# Changing a nanobody's side chains against a Pseudomonas CdiI protein

The starting design was a nanobody modelled against a largely helical surface of a CdiI immunity protein domain-containing protein from Pseudomonas.

Starting nanobody: QVQLQESGGGLVQAGGSLRLSCAASGSISSLSQVGWYRQAPGKLRELVAAIVFRRYQYYADSVKGRFTISRDNAKNTVYLQMNSLKAEDTAVYYCNALQPTGDSDTDYWGQGTQVTVSS

Target, possibly one domain of the full protein: MKRNPEYFVLRGLLFLFDIENTRDDEREKTIVSKNVNDKEELTELFEVLMRPEFLSYTEPERQWCIDTLKYYLEVGDDFDAVFKKITTYFDEDVADQRQFMQVLLECLVKYQLEVSKD

Structure prediction before any mutation:
Amino acid sequence: MKRNPEYFVLRGLLFLFDIENTRDDEREKTIVSKNVNDKEELTELFEVLMRPEFLSYTEPERQWCIDTLKYYLEVGDDFDAVFKKITTYFDEDVADQRQFMQVLLECLVKYQLEVSKD
Amino acid sequence: QVQLQESGGGLVQAGGSLRLSCAASGSISSLSQVGWYRQAPGKLRELVAAIVFRRYQYYADSVKGRFTISRDNAKNTVYLQMNSLKAEDTAVYYCNALQPTGDSDTDYWGQGTQVTVSS
Repeated sequence: MKRNPEYFVLRGLLFLFDIENTRDDEREKTIVSKNVNDKEELTELFEVLMRPEFLSYTEPERQWCIDTLKYYLEVGDDFDAVFKKITTYFDEDVADQRQFMQVLLECLVKYQLEVSKD
Repeated sequence: QVQLQESGGGLVQAGGSLRLSCAASGSISSLSQVGWYRQAPGKLRELVAAIVFRRYQYYADSVKGRFTISRDNAKNTVYLQMNSLKAEDTAVYYCNALQPTGDSDTDYWGQGTQVTVSS
């Protein structure tokens, strides 16, 4: 039986972009350089920053993240409980929180498949 | 499998501090989530603080700024430093850990330690 999904898993994933994260000038410059409301630029941001972090997790941890995202997207969550609890370096507010999470899910599934082939 | 044992609870006056410890029978560096829940009489168990993916520190709004979670991998121990304690912090505190596996999710719980904050 799978563990019940929790919002803290998603906040843990997005902590990478949080202003409370350790300071890193290059990471912060990369975050502010991308328009998170543009699907292509958001995908590029995830490729540069999220992919290395995500691949450092164990395979069951990666699947736990993917399953949590799938669950909340499927039940129609608006992710307000996630985004109201974080303050990011994003240059613009996330206009469509569900679209943001859908792009993230698409990217994480892709990264997981790529590491499995190796 | 991991066994968890809490210690450090007790009676403390409001405004005081306590440090809870949770000793694990195995390596805590492999645990995906370690944390502290609490349950007051007649209330649901609530997550107080957690370390997720060895990095993100979560805190409930009611304790943020007053409580600090930490871990010592060499001692296989997780700590909860509780400062500026209030009467509403009175509860049984439970150590909890999660280790997702390919076969099953494994959720470990300690027996709990009582914290009582007097006015």

Numbering runs sequentially along each chain, without an antibody scheme. The binder's CDR2 loop laid Phe53 against the target's Val9, Tyr57, Glu61, Trp64 and Cys65, while its Arg54 and Arg55 paired with target Glu61 and Glu53. CDR1 met the target's Phe8, Glu61 and Trp64, and CDR3 reached its Arg3, Pro60 and Trp64.

All structures and outcomes here were computed, and none was measured in an experiment. Each round changed the baseline, meaning the best design so far, and was compared with it.

## Round 1

Leucine in place of Tyr56, with valine in place of Pro100, ranked far worse. The tyrosine had rested on target Arg11, Gly12 and Phe15, and the proline on target Pro60 and Trp64. The variant could not be placed reliably, and neither change could be singled out.

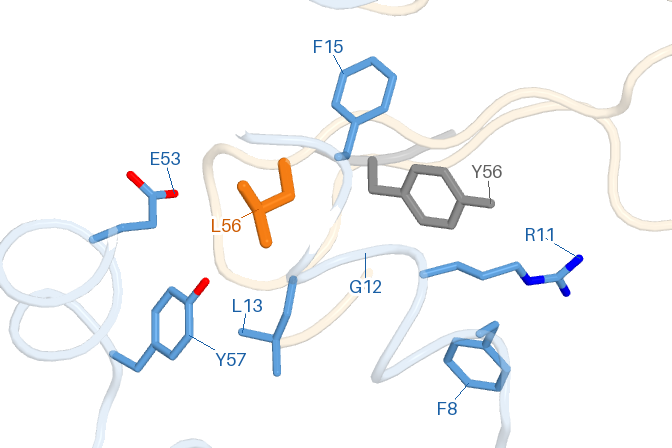
Leucine (orange) in place of Tyr56 (gray), with target residues including Arg11, Gly12 and Phe15 in blue. Only one of the repeated predictions is pictured each time, with dashes for its possible hydrogen bonds; the discussion ignores those that don't recur across predictions.

## Round 2

Leucine in place of Pro100 and serine in place of Thr101 gave a predicted gain, and both entered the baseline. Leu100 kept the contacts with target Pro60 and Trp64 and added Glu61, while position 101 still only grazed Pro60. Binder Asp105 also gained a salt bridge to target Arg3. Leucine's longer reach was a plausible cause, though it was not tested alone.

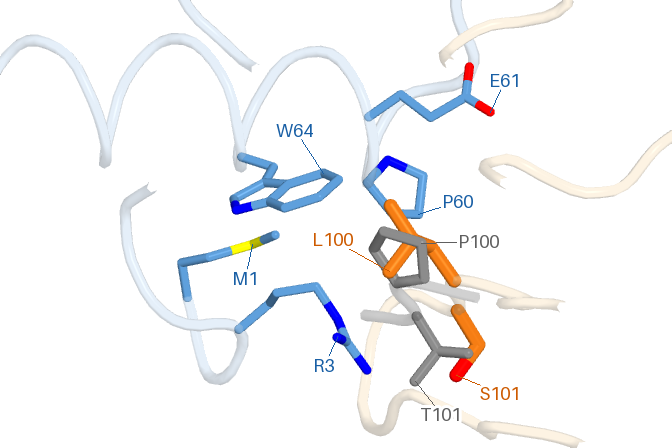
Leucine in place of Pro100 and serine in place of Thr101, with target Pro60, Glu61 and Trp64.

## Round 3

With methionine in place of Ser101, predicted binding was essentially unchanged, so serine stayed. The longer side chain, like the old one, merely brushed target Pro60.

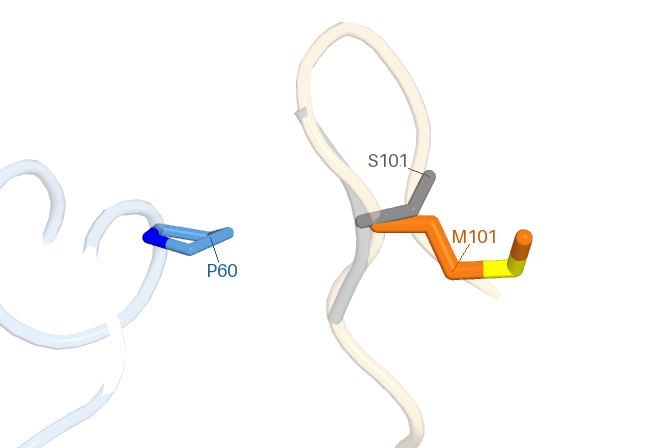
Methionine in place of Ser101, with target Pro60.

## Round 4

Glycine in place of Arg55 and isoleucine in place of Leu98 lowered predicted affinity. Glycine gave up the salt bridge to target Glu53 and most of the contact with Phe15. Isoleucine, which branches closer to the backbone than leucine, still met target Arg3 but lost Trp64. Either loss could have mattered.

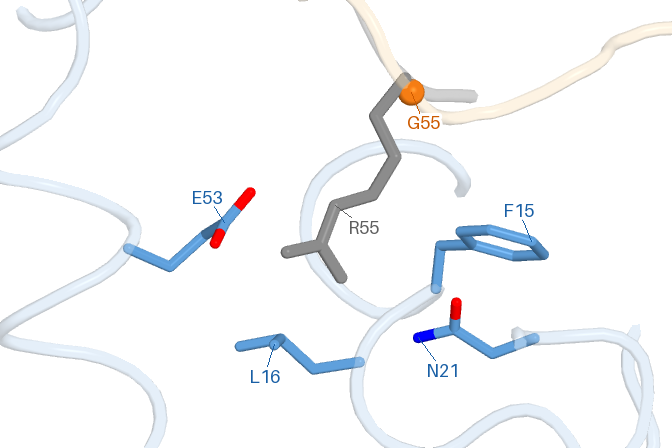
Glycine in place of Arg55, with target Phe15 and Glu53.

## Round 5

Valine in place of Arg55, together with tyrosine in place of Asp105, ranked worse. Valine hardly reached target Phe15 and Glu53, while tyrosine lay along target Met1, Lys2 and Arg3. Both positions had lost their salt bridges, and the new packing apparently did not compensate.

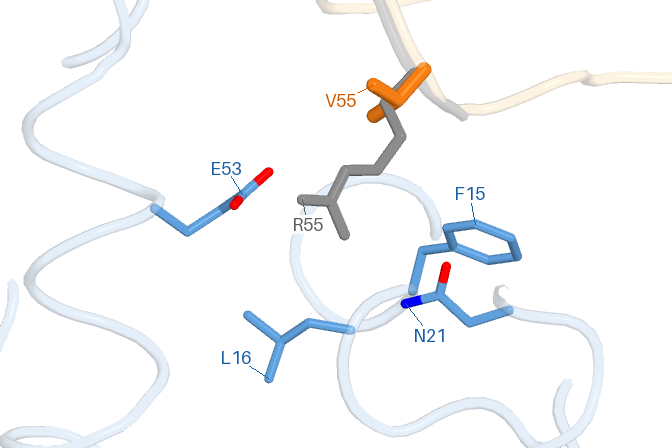
Valine in place of Arg55, with target Phe15 and Glu53.

## Round 6

Histidine in place of Arg54 caused a large predicted loss. The salt bridge to target Glu61 dwindled to a marginal contact. Histidine is shorter and mostly uncharged at neutral pH, which suggested that this position needed arginine's reach, its charge or both.

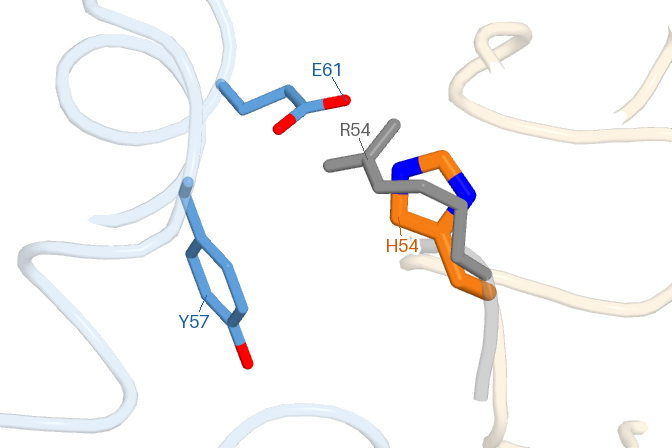
Histidine in place of Arg54, with target Tyr57 and Glu61.

## Round 7

Serine in place of Asp103 was predicted to be tolerated, but was not carried forward. A backbone hydrogen bond to target Lys2 disappeared with no lasting contact to replace it, so that bond probably contributed little.

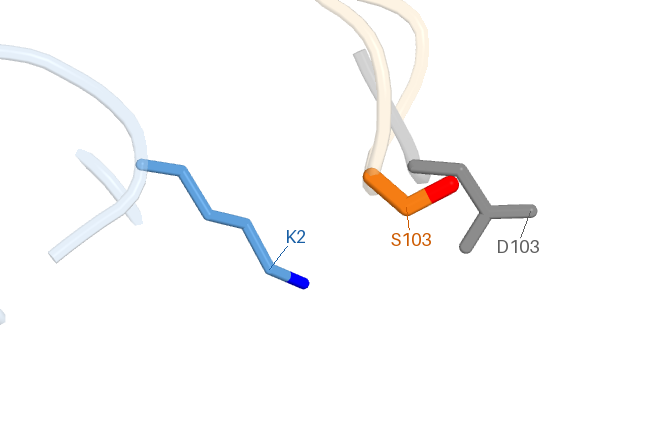
Serine in place of Asp103, with target Lys2.

## Round 8

With glycine in place of Ser32 and tyrosine in place of Arg55, predicted binding was sharply reduced. The pair removed a serine that hydrogen-bonded to target Glu61 and a charge that paired with target Glu53. No dependable arrangement of the complex emerged, and each change's share remained unknown.

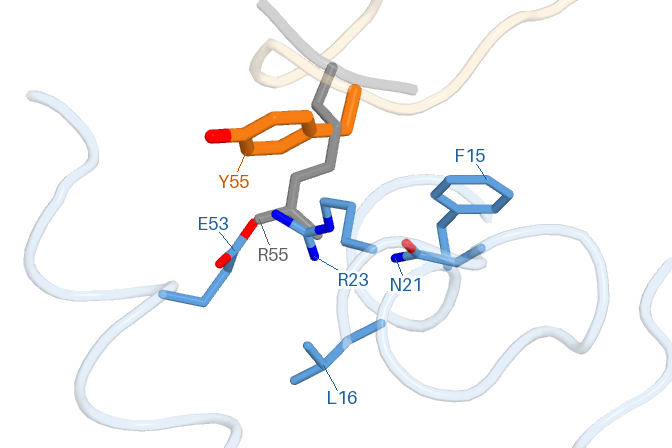
Tyrosine in place of Arg55, with target Phe15, Arg23 and Glu53.

## Round 9

Lysine in place of Arg55 and serine in place of Tyr56 ranked about level with the baseline, which was kept. Lysine preserved the salt bridge to target Glu53. Serine still touched target Gly12 and Phe15 and hydrogen-bonded to the Gly12 backbone, while binder Tyr58 picked up contact with target Arg11. In this combination, at least, position 56 did not need a ring.

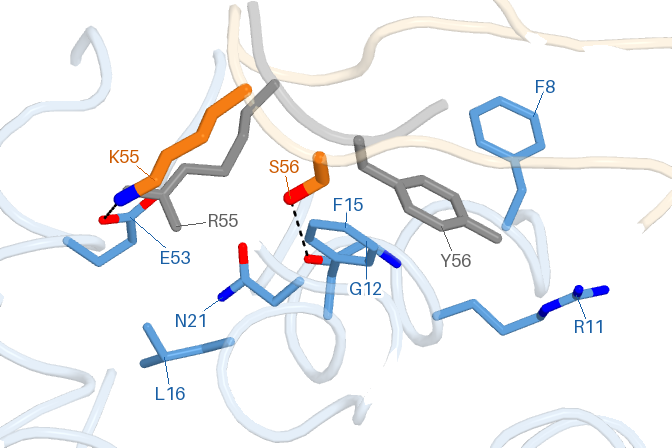
Lysine in place of Arg55 and serine in place of Tyr56, with target Gly12, Phe15 and Glu53.

## Round 10

Phenylalanine in place of Ser101 left predicted affinity about the same and was not adopted. Even a large ring only skimmed target Pro60, as expected of a position at the rim of an interface.

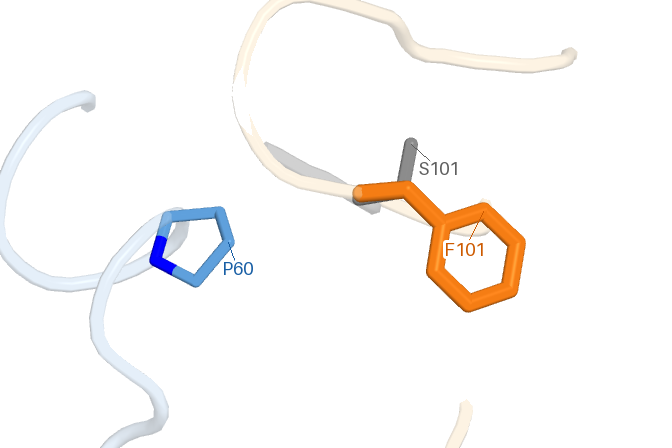
Phenylalanine in place of Ser101, with target Pro60.

## Round 11

Arginine in place of Phe53 ranked far better and joined the baseline. It kept the packing against target Tyr57, Glu61, Trp64 and Cys65 and formed a hydrogen bond to the backbone of Val9. Nearby, binder Val52 gained contact with target Trp64, and binder Arg55 drew away from target Phe15 and the like-charged Arg27. Arginine may have suited the site because its hydrocarbon stem can pack while its positive tip donates hydrogen bonds in an acidic neighbourhood.

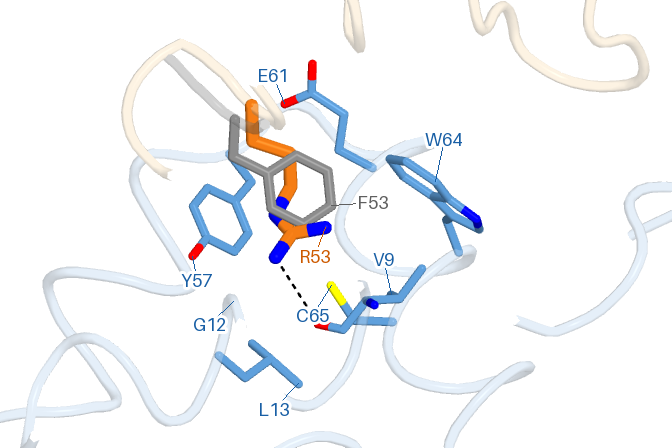
Arginine in place of Phe53, with target Val9, Tyr57, Glu61 and Trp64.

## Round 12

Alanine in place of Gln33 was predicted to be highly damaging. Glutamine had lain against the ring of target Phe8, which a methyl group may have been too short to reach. The modelled complex was too uncertain to confirm this.

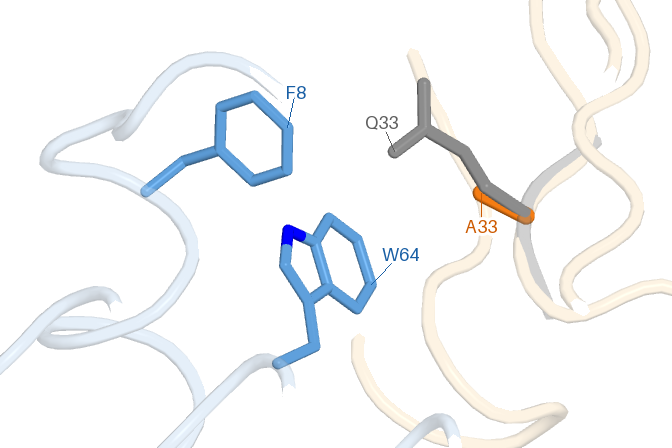
Alanine in place of Gln33, with target Phe8 and Trp64.

## Round 13

Tyrosine in place of Arg53 made predicted affinity much lower. It also hydrogen-bonded to the backbone of target Val9, so that bond alone could not explain arginine's advantage. Tyrosine gained target Gly12 but lost Glu61, and binder Asp105 lost its salt bridge to target Arg3. With both aromatic residues ranking far below arginine, positive charge or flexibility seemed the likelier asset.

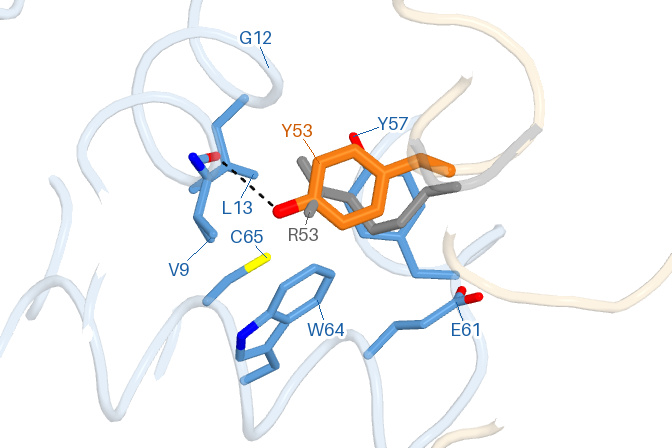
Tyrosine in place of Arg53, with target Val9, Gly12, Glu61 and Trp64.

## Round 14

Arginine in place of Ser32 and tryptophan in place of Ser101 ranked far worse, with no trustworthy placement on the target. Position 101 had accepted bulky residues before, so suspicion fell on the loss of the small serine bonded to target Glu61. The paired changes could not prove it.

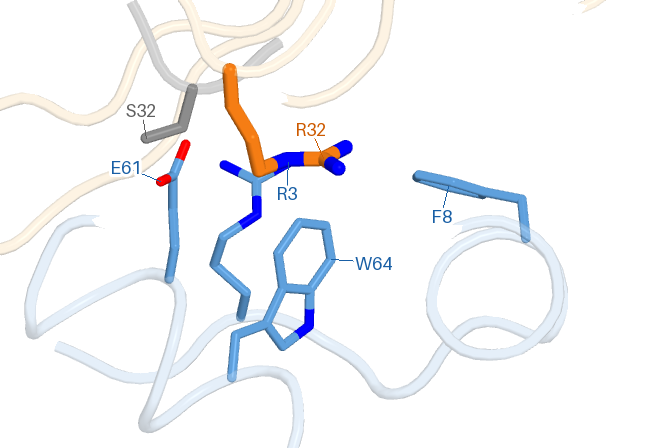
Arginine in place of Ser32, with target Arg3, Phe8, Glu61 and Trp64.

## Round 15

Glutamate in place of Asp105 was predicted to be neutral, and aspartate stayed. The longer acid kept the salt bridge to target Arg3, bonded to its backbone and touched Lys2, while binder Lys64 paired with target Glu20. These extra contacts brought no evident benefit.

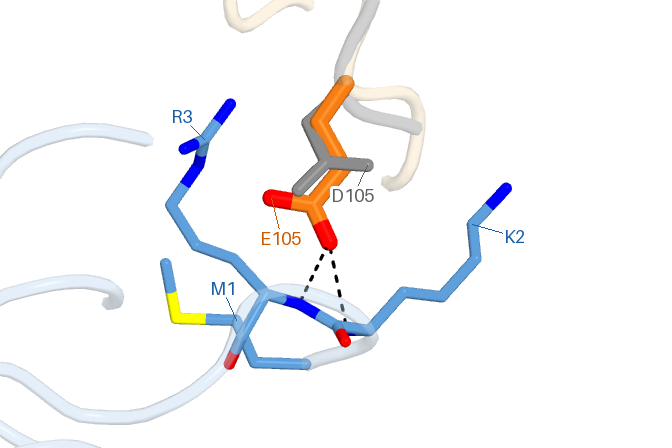
Glutamate in place of Asp105, with target Met1, Lys2 and Arg3.

## Round 16

Glutamate in place of Tyr58 improved predicted binding and was carried forward. Like tyrosine, it leaned on target Phe8, but it also formed a salt bridge with Arg11. The gain probably came from adding a complementary charge without giving up the packing.

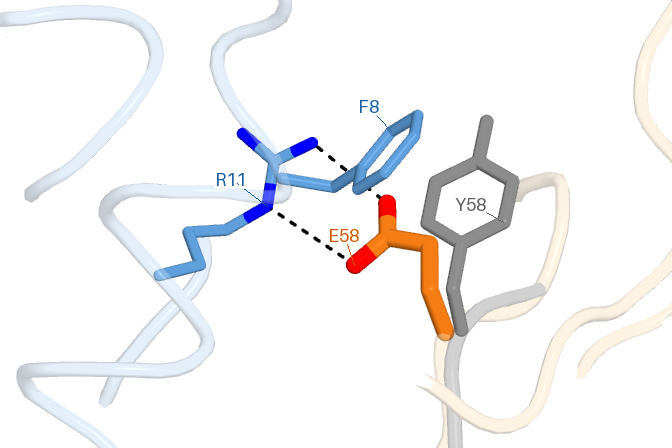
Glutamate in place of Tyr58, with target Phe8 and Arg11.

## Round 17

Alanine in place of Gln33, tried on the updated baseline, again produced a large predicted loss. This time the model showed the contact with target Phe8 gone. Binder Arg53 also lost target Trp64, binder Leu98 and Asp107 traded target Arg3 for Met1, and binder Leu100 came against Arg3. Glutamine therefore appeared to help seat the neighbouring loops.

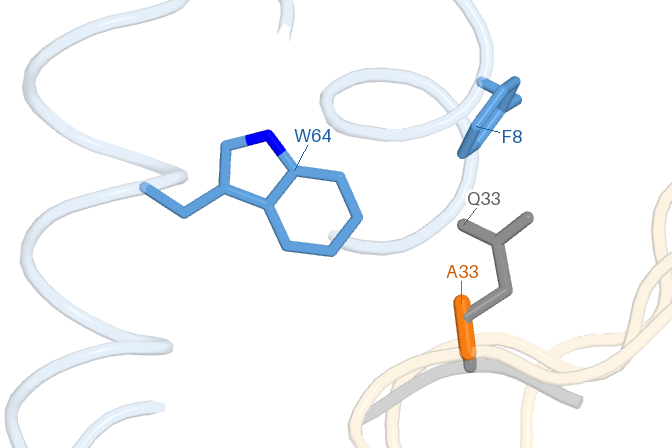
Alanine in place of Gln33, with target Phe8 and Trp64.

## Round 18

Isoleucine in place of Asp105 ranked worse. It still lay against target Arg3 but could not form a salt bridge. Since glutamate had been tolerated, negative charge seemed to be the useful property here.

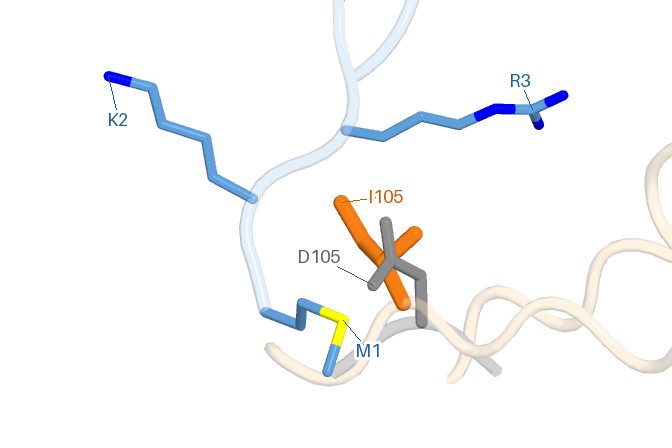
Isoleucine in place of Asp105, with target Met1, Lys2 and Arg3.

## The final design and what the target wants

The best design came from round 16 and ranked far better than the start, with a confidently predicted interface. It carried arginine in place of Phe53, glutamate in place of Tyr58, leucine in place of Pro100 and serine in place of Thr101.

Final nanobody: QVQLQESGGGLVQAGGSLRLSCAASGSISSLSQVGWYRQAPGKLRELVAAIVRRRYQEYADSVKGRFTISRDNAKNTVYLQMNSLKAEDTAVYYCNALQLSGDSDTDYWGQGTQVTVSS

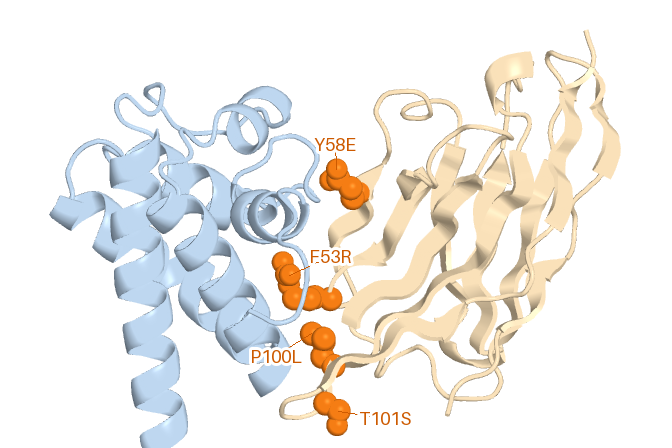
The final complex, with the target in pale blue, the binder in pale orange and side chains that differ from the start as orange spheres.

The predictions favored charges matched to each patch of the target. Around target Glu61, that meant arginine at binder positions 53 and 54, and opposite target Glu53, arginine or lysine at 55, although that position was never changed alone. The target's Arg11 and Arg3 were best met by acids at binder positions 58 and 105.

For packing, they favored keeping binder Gln33 against target Phe8. Less directly, they supported binder Ser32 beside target Glu61 and leucines at 98 and 100 against target Trp64. Binder positions 101 and 103 accepted the single changes tried. The changes to avoid were an aromatic ring at 53, histidine at 54, trimming 33 to alanine, and removing the charge at 105 or, probably, at 55.